The binder covers a patch of strands and neighbouring loops on bacterial 1-deoxy-D-xylulose-5-phosphate synthase, where polar and charged side chains lie beside hydrophobic ones. It is a nanobody, and reaches this surface through its CDR loops and part of its framework. Every structure and effect described here comes from computation, not from experiment.

Target sequence: MPSKSSTQSRIIWIECKGDDGIVGPARIGRVTFSKSGKSLYYRGDRFVTLAGQGFKSNYMRVGTHEHYWISRCRKDGRDALYNTDIVIDDEVQEEYWTEIRKKAENVNISCFQATGKTTR

Starting nanobody: QVQLVESGGGLVQAGGTLKLSCAASGSISGLDNMAWYRQAPGKQRELVASITRNGRPTYADSVKGRFTISKDNAENTLYLRMNSLKPEDTAVYYCKAVDIDEDVATMYWGQGTQVTVSS

The two are predicted to dock like this:
């Protein structure tokens, strides 16, 4: 019996939103999804969809008032809404570079900076 | 749909106490978090206090020790007891409730209640 027959995992871009933009560095990590695929789990926290109610945010961390921009990591690396530092979780670092970015020469990079899509 | 109605605001002298209430009604699925926010003129709305489904409170540093959030699950009512009030607490106070239906959060806001603290 597969251990994840009702659940997928994926490498995901995670950007916490404060009142004035991003809070802290963005993270790249592994998440699992609920059976419906509408909510997700990251490092023991549950995130539910805001269903379009958020300003440049699509998820809320359950039990908090924190809003997030959470999306699939792009092959071209243009994931950031805002200029930000990025921290890659250790357990996904090699897979991120080799499978998503197709830049195996970068497998030892654990953090970098990104230019955001959001202009003034 | 969930409706939130705040009450208990008013004018009070510095050092005074107020108790705000927020009654939730309507088609409630699963209230997760309820919270009080406030907005002073010319400022962004800010979180004052929140309480989880299990009753765990969280407070902004500016109100910690002076304000107490609580809820009555039988009445679906959220409270904020505000002690040692200061002029900088003057704001419109808003109740927020998050209702979670399976994997979707829906946010509801009340219309707000004015709190004015005179020196």
């Amino acid at each position: 019996m597969p251990s994840k027959s009702s659940t997928q995992s994926r490498i995901i871009w995670i950007e916490c939103k404060g009142d004035d933009g991003i809070v802290g560095p963005a993270r790249i990590g592994r998440v699992t999804f609920s059976k419906s695929g509408k909510s997700l789990y990251y490092r023991g926290d549950r995130f539910v969809t805001l269903a379009g109610q958020g300003f440049k945010s699509n998820y809320m961390r359950v039990g908090t008032h924190e809003h997030y921009w959470i999306s699939r990591c792009r092959k071209d690396g243009r994931d950031a809404l805002y200029n930000t530092d990025i921290v890659i979780d250790d357990e996904v670092q090699e897979e991120y570079w080799t499978e998503i970015r197709k830049k195996a020469e970068n497998v030892n990079i654990s953090c970098f900076q990104a230019t955001g899509k959001t202009t003034r | 749909q969930v409706q939130l109605v705040e009450s208990g605001g008013g004018l009070v002298q510095a050092g005074g106490t107020l108790k705000l209430s927020c009654a939730a009604s309507g088609s409630i699925s699963g209230l997760d978090n309820m919270a009080w926010y406030r907005q002073a003129p010319g400022k962004q709305r800010e979180l004052v206090a929140s309480i989880t489904r299990n009753g765990r409170p969280t407070y902004a540093d500016s109100v910690k020790g002076r304000f107490t959030i609580s809820k009555d699950n039988a009445e679906n009512t959220l409270y904020l007891r505000m002690n040692s009030l200061k002029p900088e607490d003057t704001a419109v106070y808003y109740c927020k409730a998050v209702d979670i239906d399976e994997d979707v959060a829906t946010m509801y806001w009340g219309q707000g209640t004015q709190v004015t603290v005179s020196s």

Numbering runs sequentially along each chain, without an antibody scheme. Replacements are always in the binder.

## Trial 1: Proline in CDR3

With Met107Pro, predicted binding drops sharply. Met107 lies against the target's Leu50, Gln53 and His67, and its backbone hydrogen-bonds to Gln53. The variant cannot be placed reliably, perhaps because proline restricts the backbone and removes its amide hydrogen.

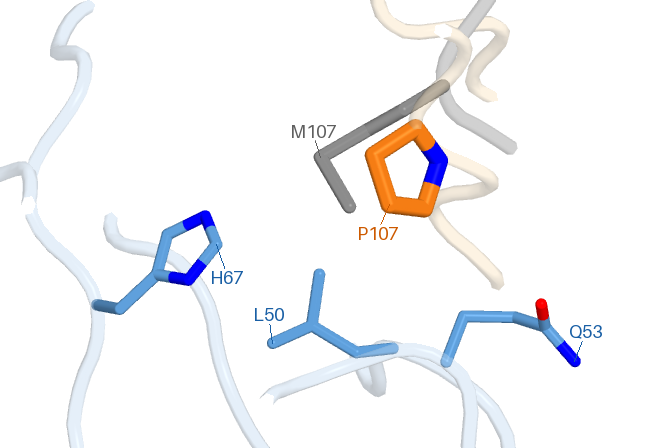
Met107Pro near the target's Leu50, Gln53 and His67, with the old side chain gray, the new one orange and target residues blue. These views use one predicted model apiece and draw its polar contacts as dashes; the text goes by what most predictions agree on, which may be fewer bonds.

## Trial 2: Larger CDR3 side chains

In silico, Val98Met + Asp103Glu + Val104Ile + Ala105Trp should greatly lower affinity. Originally, Val98 touches the target's Met60, Asp103 sits in a polar cluster, and Val104 and Ala105 run alongside the target's Thr49. No dependable pose emerges. Crowding is plausible, but no single replacement can be blamed.

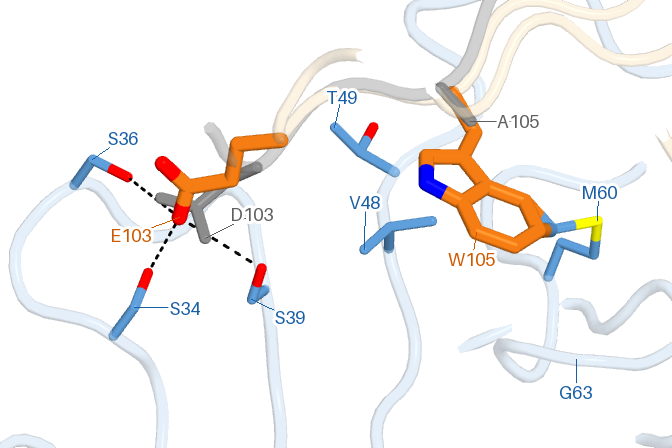
Asp103Glu and Ala105Trp with the target's Ser34, Ser36, Ser39, Thr49 and Met60.

## Trial 3: Position 104

Per the model, Val104Leu moves binding downward from the working design, still the starting nanobody. Valine rests on the target's Thr49, whereas the leucine variant has no trustworthy placement. Its differently branched shape may fit poorly, though no contacts confirm this.

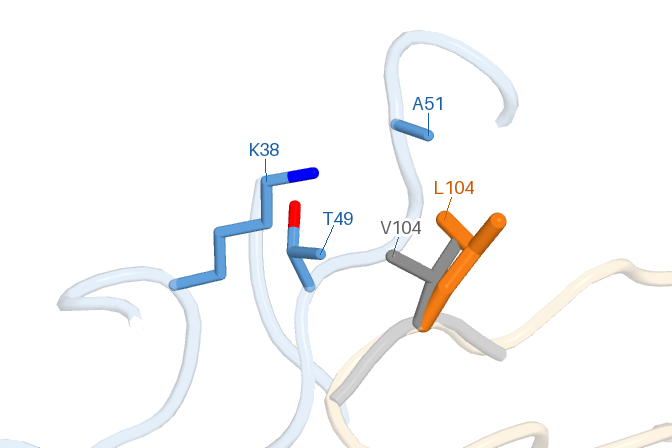
Val104Leu beside the target's Lys38, Thr49 and Ala51.

## Trial 4: Position 100

Ile100Asn severely compromises predicted affinity. Ile100, in CDR3, nestles against the target's Val48 and Val62, and the variant's pose is uncertain. A polar amide probably suits these valines badly, since it would shed water without finding side-chain hydrogen-bond partners.

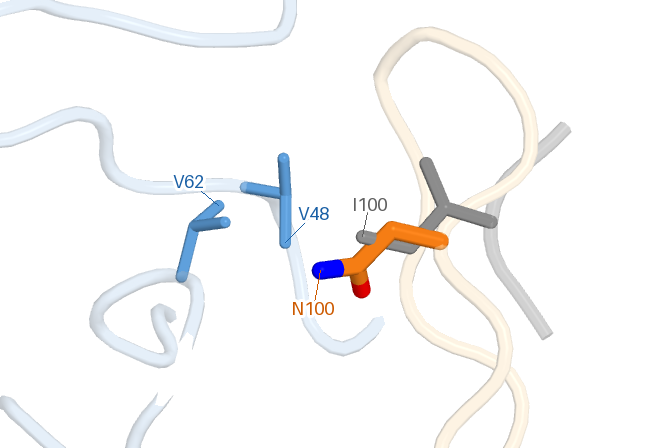
Ile100Asn with the target's Val48 and Val62.

## Trial 5: Leucine in CDR3

The Met107Leu variant is predicted to bind more avidly than the working design, and takes its place. Leucine keeps the packing against the target's Leu50 and the backbone hydrogen bond to Gln53, but gives up side-chain contact with Gln53 and His67. Fewer contacts do not explain a gain; leucine may simply have less flexibility to lose on binding.

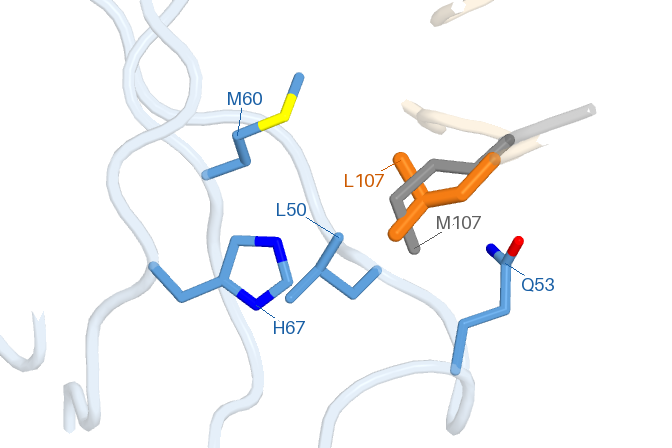
Met107Leu among the target's Leu50, Gln53, Met60 and His67.

## Trial 6: A charge in CDR2

Given Thr58Lys, predicted binding stays level. Neither side chain makes lasting contact with the target, so the added charge apparently finds no partner. Thr58 stays.

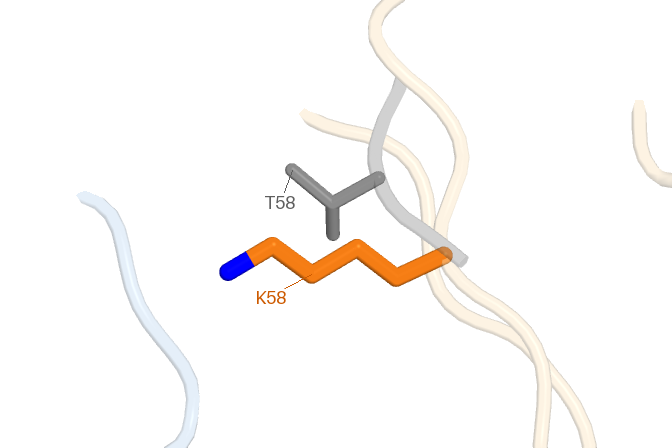
Thr58Lys, with no target residue close enough to draw.

## Trial 7: Position 106

In silico, Thr106Ser should not alter affinity. Both residues only graze the target's Gln53, suggesting that threonine's extra methyl group contributes little. The working design is unchanged.

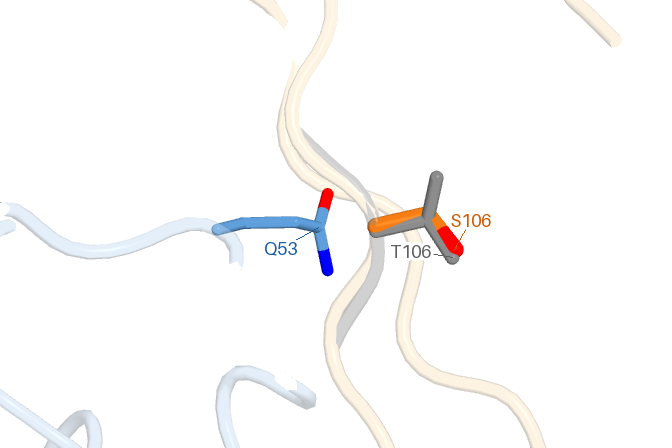
Thr106Ser beside the target's Gln53.

## Trial 8: Replacements across the CDRs

Per the model, binding after Asn33Leu + Gly55Asp + Glu102Asp + Val104Gln moves upward, and the set enters the working design. In CDR1, Asn33 had been hydrogen-bonding to the target's Gly63 backbone and touching His65; leucine instead lies against Thr64 and His65. Gln104 keeps the contact with the target's Thr49 and also reaches Ala51. Asp102 preserves a backbone hydrogen bond to the target's Arg46, while position 55 stays off the interface.

The binder's Leu47 also gains contact with the target's His65 as Ala35 and Lys96 lose it. Broader packing may help, but the credit cannot be divided.

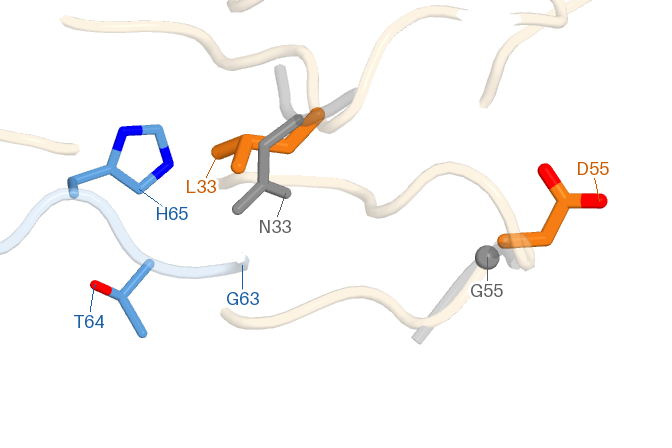
Asn33Leu and Gly55Asp, shown with the target's Gly63, Thr64 and His65.

## Trial 9: Position 105

Ala105Thr is predicted to compromise affinity badly. Ala105 pairs its backbone with that of the target's Thr49, hydrogen-bonds through its backbone to Gln53 and touches Met60. The variant has no convincing pose, suggesting that such a close approach leaves no room for a branched side chain.

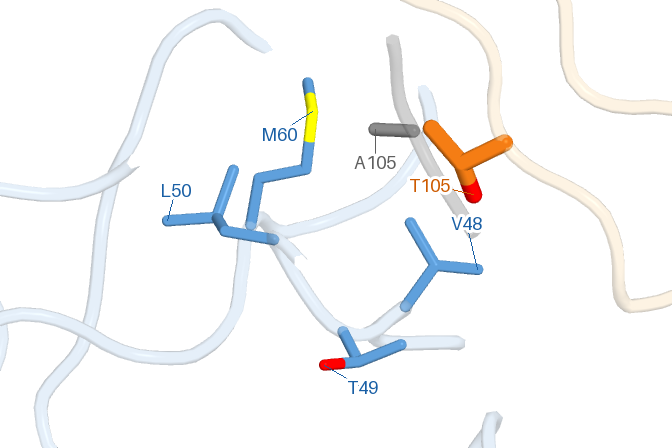
Ala105Thr near the target's Val48, Thr49, Leu50 and Met60.

## Trial 10: Position 33

The Leu33Met variant is expected to bind about as well as the working design. Both side chains cover the target's Thr64 and His65, so this site seems undemanding about shape. Leucine is retained.

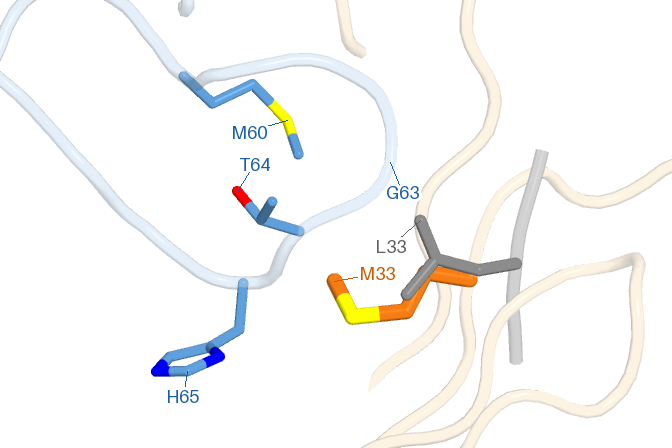
Leu33Met with the target's Met60, Gly63, Thr64 and His65.

## Trial 11: Position 28

With Ile28Leu, predicted binding rises, and the replacement is carried forward. Neither isomer steadily touches the target, but the binder's Lys96 regains contact with the target's His65. An indirect adjustment through CDR1 is possible, though the contacts leave the cause open.

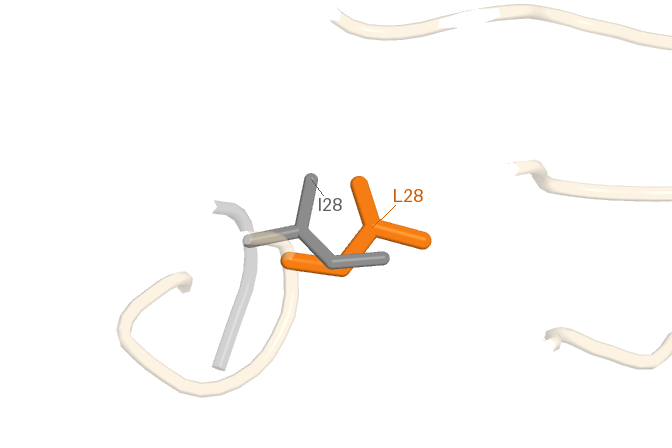
Ile28Leu, with no target residue within drawing range.

## Trial 12: CDR1 and CDR3 together

In silico, Met34Tyr + Ala35Gln + Asp103Ser + Thr106Ser should lower affinity steeply. Met34, Ala35 and Thr106 have little or no target contact. Asp103, however, hydrogen-bonds to the target's Ser34, Ser36 and Ser39 and forms a salt bridge with Arg46. The variant cannot be positioned with confidence. Losing that charge is a likely cause, although the bulkier CDR1 residues could also disturb the fold.

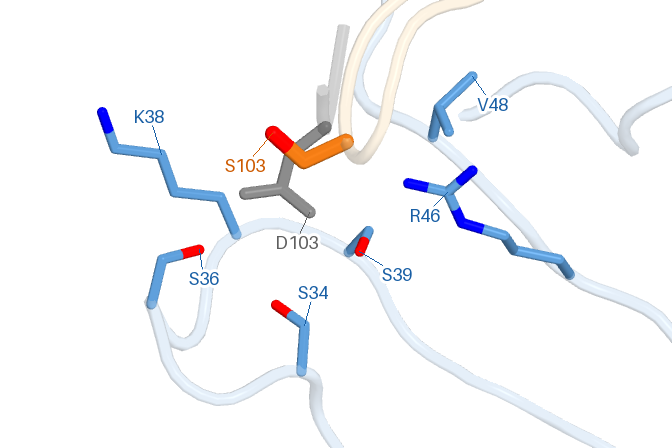
Asp103Ser, overlaid on the earlier design's pose, with the target's Ser34, Ser36, Ser39 and Arg46.

## Trial 13: Along CDR3

Per the model, Asp99Leu + Asp101Leu + Gln104Thr + Thr106Tyr moves binding neither up nor down, and is not kept. Positions 99 and 101 remain free of stable contacts, and Tyr106 only brushes the target's Gln53. Thr104 holds the target's Thr49 but not Ala51, and the binder's Asp32 loses its hydrogen bond to the target's Gly63. Added hydrophobic bulk seems to offer little where it scarcely meets the target.

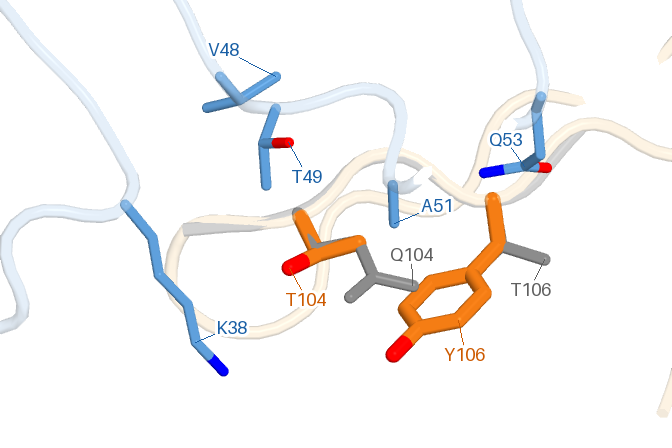
Gln104Thr and Thr106Tyr near the target's Thr49, Ala51 and Gln53.

## Trial 14: Smaller or uncharged side chains

Leu33Thr + Asn54Gly + Asp102Asn + Gln104Val spares predicted affinity, without displacing the working design. Leu33 now spans the target's Gly63, Thr64 and His65; threonine touches Gly63 and hydrogen-bonds to His65, which the binder's Ala35 also contacts. Asn102 loses the backbone bond to the target's Arg46 and skims Lys38, Val104 keeps only the target's Thr49, and position 54 stays clear. Gains and losses may cancel, or each may be small.

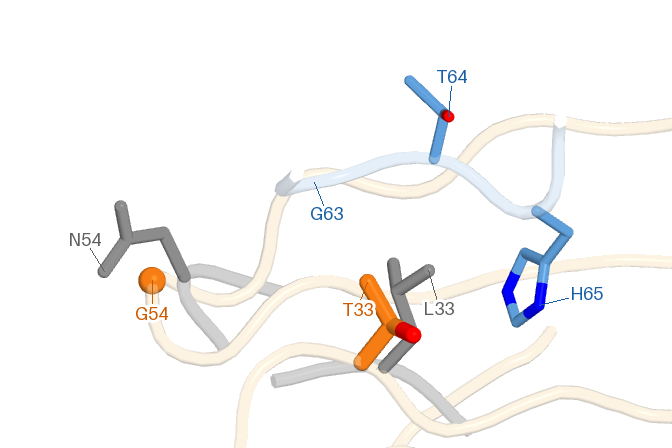
Leu33Thr and Asn54Gly, shown with the target's Gly63, Thr64 and His65.

## Trial 15: Position 103

The Asp103Trp variant is predicted to bind far less avidly than the working design. Tryptophan leans on the target's Lys38, Ser39 and Arg46, but the serine hydrogen bonds, the salt bridge and the backbone pairing with Thr49 all vanish. The binder's Asp32 and Tyr37 also let go of the target's Gly63 and Asp19, respectively. Aromatic bulk apparently cannot stand in for a compact carboxylate among hydroxyls and positive charges.

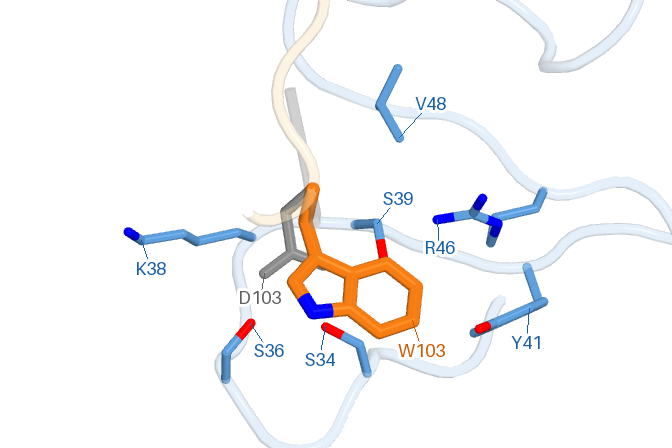
Asp103Trp among the target's Ser34, Ser36, Lys38, Ser39 and Arg46.

## Trial 16: CDR2 and CDR3 together

Given Ser50Gly + Asp103Glu + Thr106Tyr + Leu107Gly, predicted binding falls heavily. The glycines remove side chains that hydrogen-bond to the target's His65 (Ser50) and rest on its Met60 (Leu107). Glutamate keeps the charge at 103 but may overshoot the serines, while position 106 had only marginal contact. With no reliable pose, these effects cannot be separated.

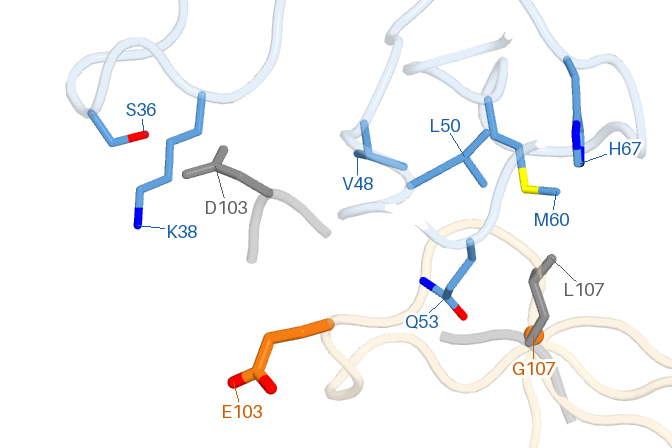
Asp103Glu and Leu107Gly, overlaid on the earlier design's pose, with the target's Ser36, Lys38, Leu50, Gln53 and Met60.

## What the predictions favor

The best design is the one from trial 11, carrying Ile28Leu + Asn33Leu + Gly55Asp + Glu102Asp + Val104Gln + Met107Leu. It is predicted to bind far better than the start, with moderate confidence in the modelled interface.

Final nanobody: QVQLVESGGGLVQAGGTLKLSCAASGSLSGLDLMAWYRQAPGKQRELVASITRNDRPTYADSVKGRFTISKDNAENTLYLRMNSLKPEDTAVYYCKAVDIDDDQATLYWGQGTQVTVSS

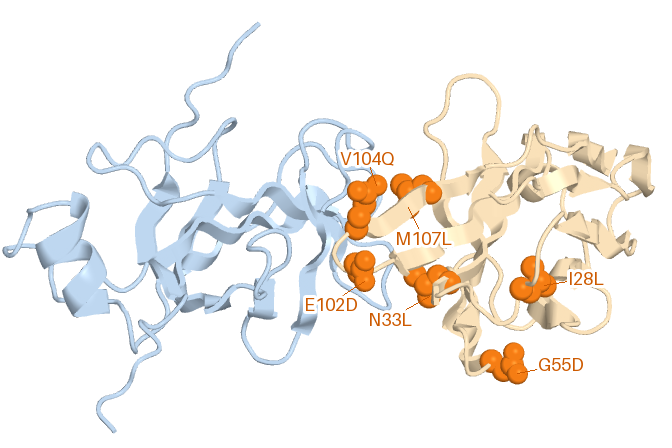
The final complex, with the target pale blue, the binder pale orange and side chains that differ from the start as orange spheres.

The predictions favor a closely fitted CDR3. They keep aspartate at 103 for the target's serine cluster and Arg46, hydrophobic isoleucine at 100 for its Val48 and Val62, small alanine at 105 beside its Thr49, and leucine at 107 near its Leu50 and Met60. Position 104 accommodates valine or, in combinations, glutamine and threonine.

Around the target's His65, the binder's Leu33, Tyr37, Leu47, Ser50 and Lys96 supply packing and hydrogen bonds, with some freedom at 33. Leucine is preferred at 28 despite lacking direct contact, while the replacements tried at 58 and 106 bring no predicted gain. The predictions argue against replacing Asp103, and against asparagine at 100, leucine at 104, added bulk at 105 and proline at 107.